# Mutating a nanobody against streptococcal redox-active disulfide protein 2

Target, redox-active disulfide protein 2 from Streptococcus (possibly a single domain): MTSEKKSCRCKGNCCSKSKKQVTIISDHCFKILGTGDAECKALVTNLLEACKALQLLVSIAYVREAETIVLYGNPASPALLLDDELVSSGQVLSVEEIKEIILVNV

Starting nanobody, numbered sequentially along the chain: QVQLVESGGGLVQPGGSLRLSCVASGFTSDYIVENWFRQAPGKEREFVAGVFVSTGSTYYADSVKGRFTVSRDDAKNTVYLQMNSLKPEDTGVYYCKRSSLRRNGALWGQGTQVTVSS

The predicted pose of the binder on its target:
Amino acid sequence: MTSEKKSCRCKGNCCSKSKKQVTIISDHCFKILGTGDAECKALVTNLLEACKALQLLVSIAYVREAETIVLYGNPASPALLLDDELVSSGQVLSVEEIKEIILVNV
Amino acid sequence: QVQLVESGGGLVQPGGSLRLSCVASGFTSDYIVENWFRQAPGKEREFVAGVFVSTGSTYYADSVKGRFTVSRDDAKNTVYLQMNSLKPEDTGVYYCKRSSLRRNGALWGQGTQVTVSS
């Protein structure tokens, strides 16, 4: 798999190293906008757990640069984008809230 | 080309039941979510119920929990919405949606009318 210069490229392997479970590979992408503080980290942890529970392999990008966050409308931190659409801001979503957001918004 | 076709809508009295079906014509294996949405006249389309293909996990809008059930029949390539204890507030056009592994790959049906009225 080759990568291009990113606008929605995500880092890291999302949604697990399941044993022989079926892994669904998707080009959907999450972005976490924020400073990287404890709330951002909690949101990332919950996002990873939700993806693991759903057996989905998605890309996750961490966006910390203020210039870039302004381009997305400077939402309250932590903010979550799914496929460049804002789906949450200013809160740390639970695992179940993230699953529902995935279901409704993909 | 793949198409989604809803059926099973109609006129029903309050307290009644309907079962909606959504049949996919054509071949695809890349869907991850199958949802039902509805739209009442003058209102925005709203989520009703859905299911993740991978796990079979289901989710429901608060307004329909306990009354509606979403299910799938893989052999028939069909998703169902069982609607019980119908209320006038459930009136609207019901759409099925399938979402794929590709962003921007979602498909919508044309909708089926449900009317709950005395």
């Amino acid at each position: 798999m080759t990568s291009e210069k990113k606008s929605c490229r995500c880092k890291g392997n999302c949604c697990s190293k399941s044993k022989k479970q079926v892994t669904i590979i998707s080009d959907h992408c999450f972005k976490i906008l924020g400073t990287g503080d404890a709330e951002c980290k909690a949101l990332v942890t919950n996002l990873l757990e939700a993806c693991k529970a759903l057996q989905l392999l998605v890309s996750i990008a961490y966006v910390r640069e203020a210039e870039t966050i302004v381009l997305y409308g400077n939402p309250a931190s932590p903010a979550l984008l799914l496929d460049d659409e804002l789906v949450s801001s200013g809160q740390v979503l639970s695992v179940e809230e993230i699953k529902e957001i995935i279901l409704v918004n993909v | 080309q793949v198409q989604l076709v809803e059926s099973g809508g109609g006129l029903v009295q309050p307290g009644g039941s309907l079962r909606l079906s959504c049949v996919a014509s054509g071949f695809t294996s890349d869907y991850i979510v199958e949802n039902w949405f509805r739209q009442a006249p003058g209102k925005e389309r709203e989520f009703v119920a859905g299911v993740f293909v991978s796990t079979g996990s289901t989710y429901y809008a608060d307004s329909v929990k306990g009354r509606f059930t979403v299910s799938r029949d893989d052999a028939k390539n069909t998703v169902y919405l069982q609607m019980n204890s119908l209320k006038p507030e459930d009136t609207g056009v019901y759409y099925c949606k399938r979402s794929s592994l590709r962003r921007n790959g979602a498909l919508w049906g044309q909708g089926t009318q449900v009317t709950v009225s005395s």

Every structure and change in binding described here is predicted, and none is measured.

1. R103N underperforms the starting design in silico. The nanobody's Arg103, in CDR3, forms salt bridges with the target's loop residues Asp83 and Asp84. Asparagine keeps the backbone hydrogen bond to target Asp27 and settles against His28, but it is short and neutral, and losing the charge pairing probably explains the drop.

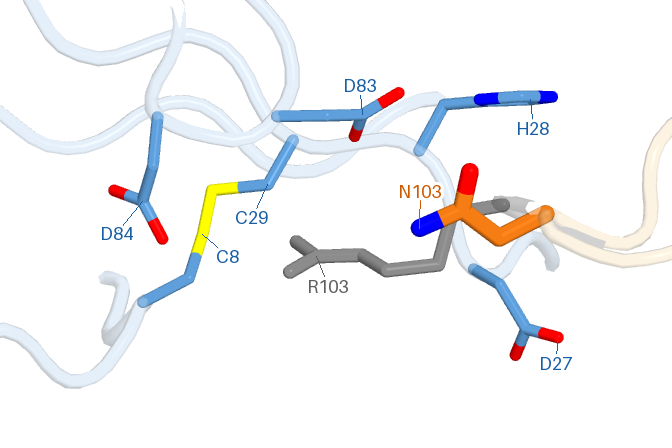
R103N near the target's Asp27, His28, Asp83 and Asp84, with the old side chain gray, the new one orange and target residues blue. These views use one predicted model apiece and draw its polar contacts as dashes; the description keeps to bonds found in a majority of the models.

2. V33M underperforms the starting design by a wide margin in silico. Val33 in CDR1 rests against the target's Leu103 and Val106. The mutant cannot be placed reliably, which suggests that methionine, though also hydrophobic, is too long for this space.

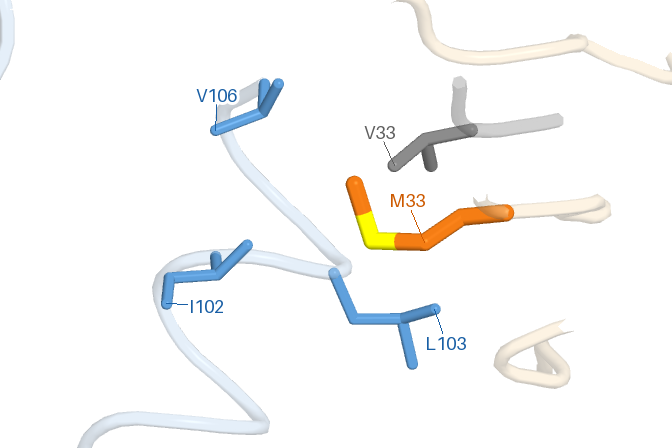
V33M with target Ile102, Leu103 and Val106.

3. With F52L, the nanobody underperforms the start in silico. The CDR2 ring touches target Leu54, Lys99, Ile102 and Leu103, whereas leucine reaches only the two leucines. The binder's Asn35 and Phe47 also stop packing against Leu103, and its Tyr59 loses a hydrogen bond to target Glu96. Leucine seems to give up surface while offering nothing in exchange.

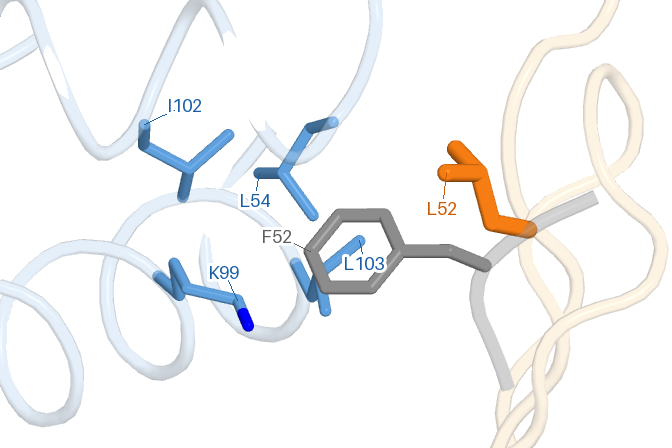
F52L among target Leu54, Lys99, Ile102 and Leu103.

4. T55P/Y59V underperforms the start badly in silico. In CDR2, Thr55 leans on target Leu54, while Tyr59 hydrogen-bonds to Glu96 and lies across Lys99, Glu100 and Leu103. No dependable pose emerges. Valine lacks tyrosine's reach and proline could distort the loop, so either may be responsible.

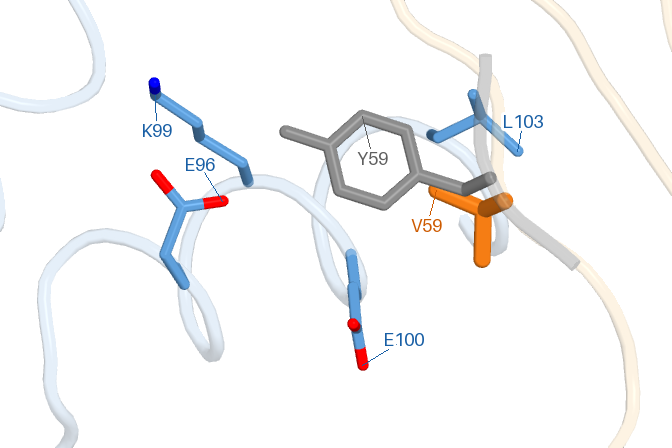
Y59V beside target Glu96, Lys99, Glu100 and Leu103.

5. K97R/R103S also heavily underperforms the start in silico. Both positions are in CDR3, where Lys97 hydrogen-bonds to the backbone of the target's last residue, Val106, and Arg103 pairs with Asp83 and Asp84. The mutant's placement is uncertain. Serine cannot form salt bridges, and a bulkier arginine may fit poorly at 97, but the effects cannot be separated.

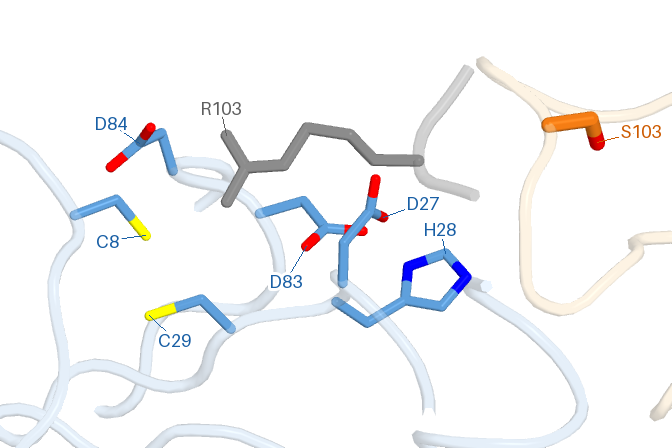
R103S laid onto the earlier design's pose, near target Asp27, His28, Asp83 and Asp84.

6. N35G greatly underperforms the start in silico. Asn35 in CDR1 packs against target Leu103 and hydrogen-bonds to its backbone, while glycine makes no lasting contact. The amide probably serves as an anchor on this helical residue.

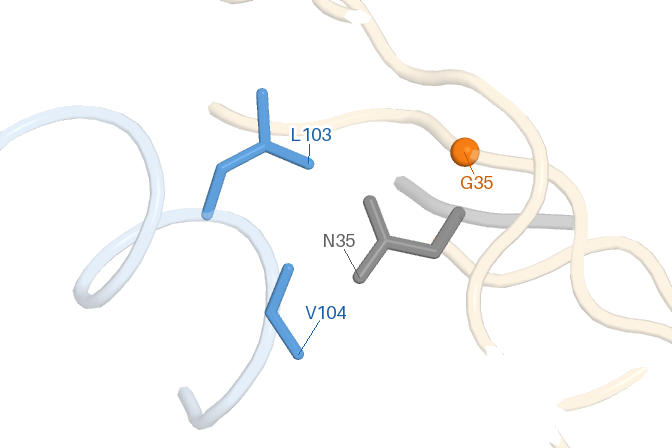
N35G next to target Leu103 and Val104.

7. In silico, G50A underperforms the start severely. Gly50 in CDR2 only grazes target Leu103, yet adding a methyl group leaves no trustworthy pose. So faint a contact explains little, though the absence of a side chain may be what lets Leu103 approach.

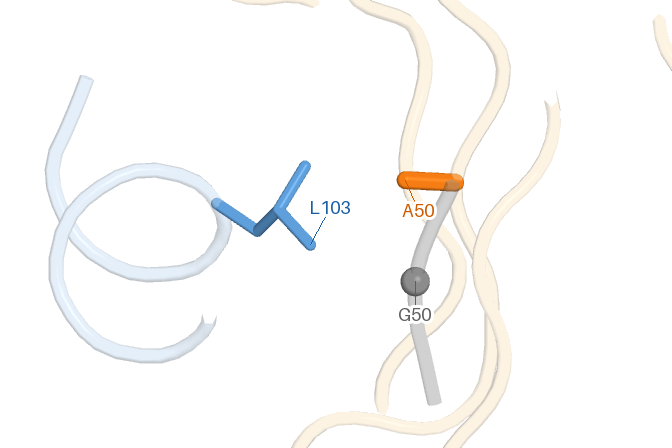
G50A beside target Leu103.

8. The S54Y/R102T mutant underperforms the start in silico. Ser54 in CDR2 hydrogen-bonds to the backbone of target Leu54, and tyrosine trades this for packing on Ile24. At CDR3 position 102, both arginine and threonine merely brush target Asp27 and His28, but neighbouring Leu101 loses its backbone hydrogen bond to target Ser26. The new packing apparently fails to repay the lost bonds, though neither mutation is tested alone.

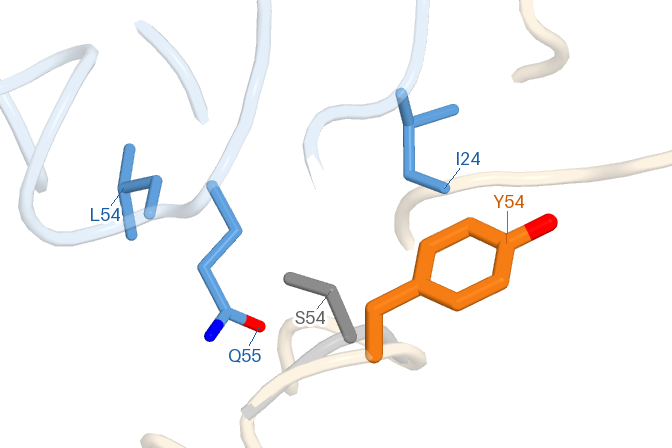
S54Y with target Ile24, Leu54 and Gln55.

9. N35D/R102N underperforms the start by a long way in silico. The mutant has no reliable pose. Arg102 had little contact to lose, so suspicion falls on position 35: aspartate resembles asparagine in shape, but cannot donate a hydrogen bond to the backbone of target Leu103 and would bring a charge against a hydrophobic patch. The pairing leaves this unproven.

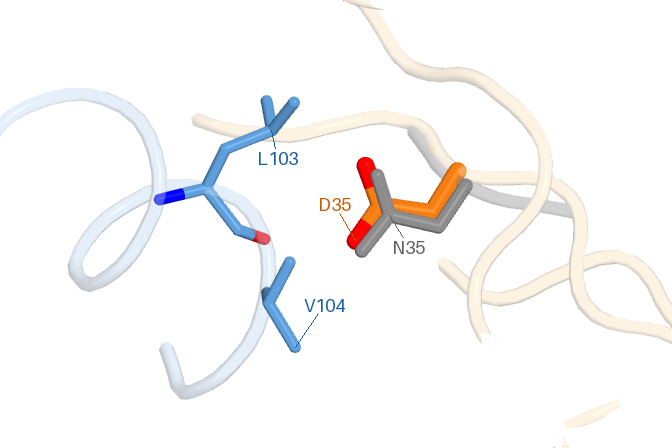
N35D next to target Leu103 and Val104.

10. G50E/F52A drastically underperforms the start in silico. Its position on the target is unresolved. Glutamate adds bulk and charge beside target Leu103, where even alanine was poorly tolerated. Meanwhile, alanine at 52 removes the ring that covered target Leu54, Lys99, Ile102 and Leu103. Both could contribute.

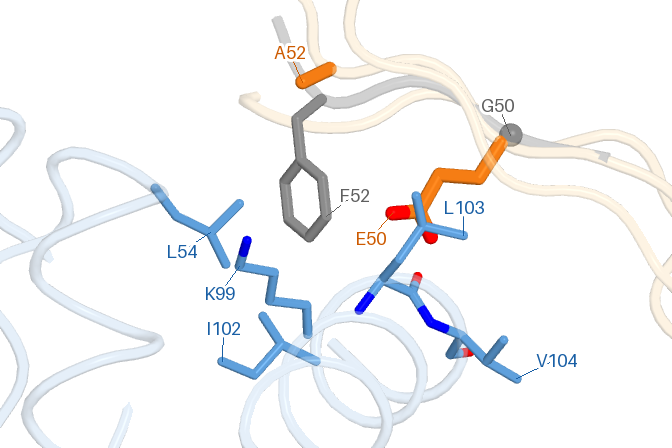
G50E/F52A laid onto the earlier design's pose, with target Leu54, Lys99, Ile102, Leu103 and Val104.

11. With S99Y/L101N, the nanobody strongly underperforms the start in silico. In CDR3, Ser99 sits against target Val106 and hydrogen-bonds to its backbone. Leu101 packs on target Ile24 and Ser26, and its backbone bonds to Ser26 and Asp27. The mutant finds no convincing pose. Tyrosine may crowd the target's chain end, although asparagine could share the blame.

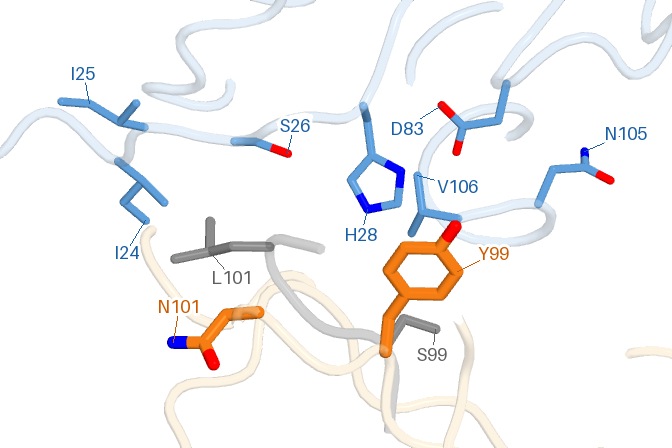
S99Y/L101N laid onto the earlier design's pose, near target Ile24, Ser26, His28 and Val106.

12. F52Q/L101S outperforms the start in silico and becomes the best design so far. Gln52 still packs on target Leu103 and gains a hydrogen bond to the backbone of Leu54, which neither phenylalanine nor leucine can make with its side chain. Ser101 gives up target Ile24 and the bond to Ser26, but keeps the Ser26 packing and the backbone pairing with Asp27. Elsewhere, the binder's Val33 leaves Val106, and its Asn35 and Phe47 stop packing on Leu103. The new hydrogen bond may outweigh these losses, but the gain belongs to the pair.

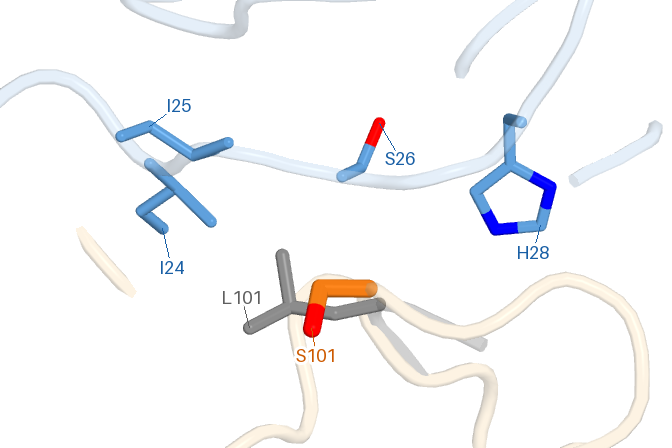
L101S beside target Ile24, Ile25, Ser26 and His28.

13. T55A/S101G underperforms the best design so far, the F52Q/L101S mutant, by a wide margin in silico. Thr55 now only skims target Gln55, and alanine has no persistent contact. Gly101 swaps the Ser26 packing and Asp27 backbone pairing for a backbone bond to Ser26. The binder's Ile32 and Ser99 also stop packing on Val106, and Ser100 loses its backbone bond to target His28. Glycine may loosen CDR3, though T55A could contribute.

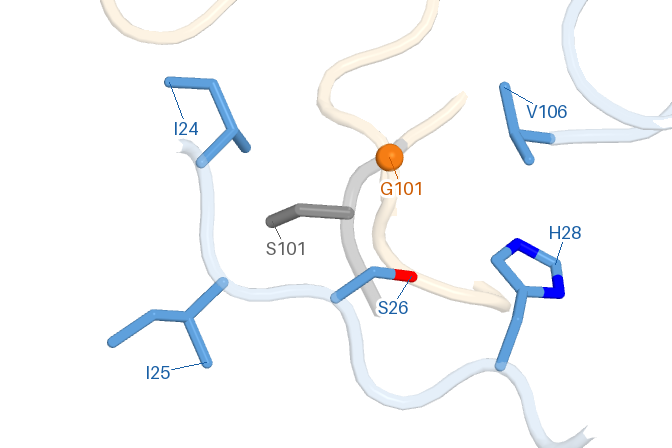
S101G with target Ile24, Ser26, His28 and Val106.

14. V33L greatly underperforms the best design so far in silico. Valine packs on target Leu103, whereas leucine meets Leu56, and the whole nanobody shifts. Its Phe47 moves from target Val104 to Leu103, Tyr59 picks up Leu54, and Lys97 bonds to the backbone of Val104. Ile32 loses target Val106, and Gln52 loses its bond to Leu54. As with methionine, a larger side chain seems not to fit the original arrangement.

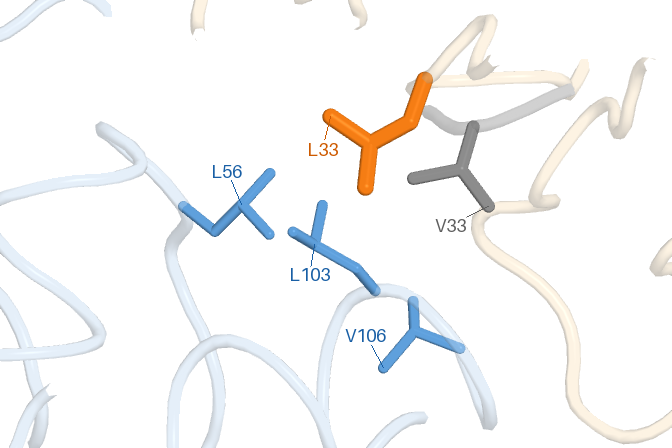
V33L among target Leu56, Leu103 and Val106.

15. In silico, Y31F outperforms the best design so far and is carried forward. Neither ring at this CDR1 position holds a contact with the target. Nearby, the binder's Val33 regains target Val106, while Ile32 lets go of Leu56 and Val106. Removing the hydroxyl may subtly reposition the loop, but the contacts do not clearly account for the gain.

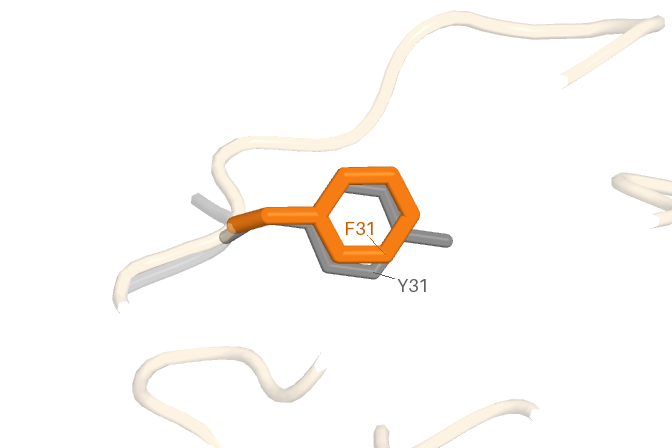
Y31F, with no target residue close enough to be drawn.

16. S101G/R102I heavily underperforms the best design so far, now Y31F/F52Q/L101S, in silico. Ile102 packs on target Ser26, where arginine only grazed Asp27 and His28. Gly101 again exchanges its Ser26 packing and Asp27 pairing for a backbone bond to Ser26. Ser99 stops packing on target Val106, Ser100 loses its bond to His28, and Arg103 loses its salt bridge to Asp84. The losses shared with the other glycine mutant point to a disturbed CDR3, although S101G is never isolated.

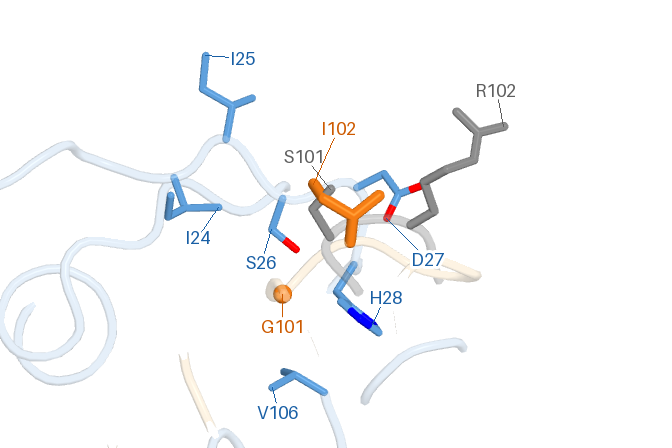
S101G/R102I with target Ile24, Ser26, Asp27, His28 and Val106.

17. Y59K/R102E severely underperforms the best design so far in silico. Tyr59 by now packs only on target Leu103, and the mutant cannot be positioned with confidence. Lysine replaces a ring with a flexible, charged chain, while glutamate brings a negative charge near target Asp27. Either could be costly.

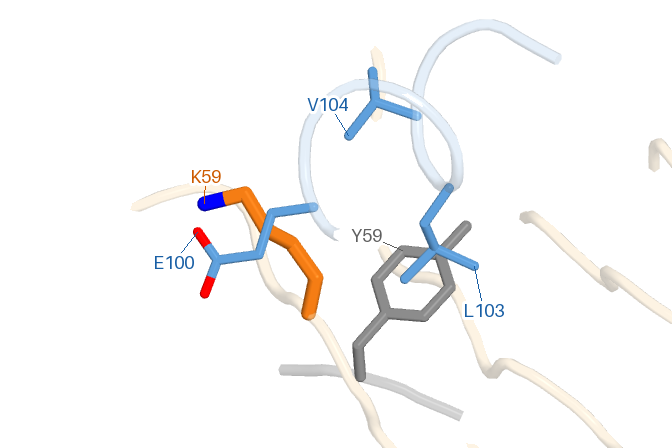
Y59K near target Glu100, Leu103 and Val104.

The best design overall is Y31F/F52Q/L101S, which far outperforms the start in silico and has a confidently modelled interface.

Final sequence: QVQLVESGGGLVQPGGSLRLSCVASGFTSDFIVENWFRQAPGKEREFVAGVQVSTGSTYYADSVKGRFTVSRDDAKNTVYLQMNSLKPEDTGVYYCKRSSSRRNGALWGQGTQVTVSS

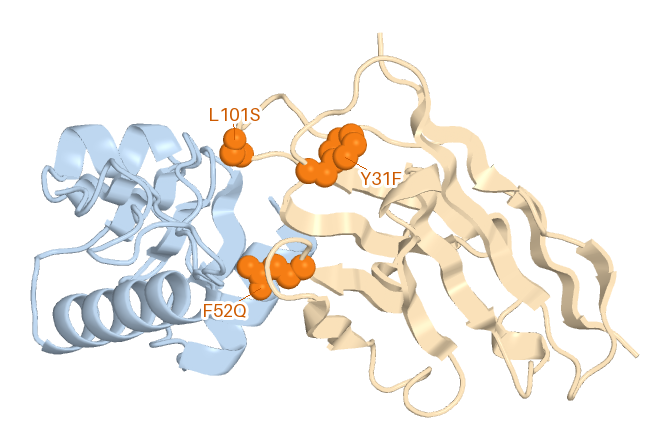
The whole final complex, with the target pale blue, the nanobody pale orange and side chains that differ from the start as orange spheres.

The predictions favor a close fit around the target's C-terminal Leu103, Val104 and Val106. On the nanobody, that means a compact valine at 33, glycine at 50, and asparagine at 35 to bond with the Leu103 backbone. Aromatic rings complete the patch, with framework Phe37 and Phe47 on target Val104 and Tyr59 on Leu103, while Lys97 and Ser99 hold the Val106 backbone. The nanobody's Gln52 adds a hydrogen bond to target Leu54, though its benefit is seen only together with Ser101, and Phe31 helps without steady contact.

Along the target's Ser26–His28 loop, the predictions favor backbone hydrogen bonds from CDR3, with the nanobody's Arg103 reaching across to Asp83 and Asp84. They argue against enlarging binder positions 33 or 50, removing the amide at 35, or losing the positive charge at 103. Glycine at 101 and replacements of Tyr59 or Arg102 also look unfavorable, but that evidence comes only from double mutants.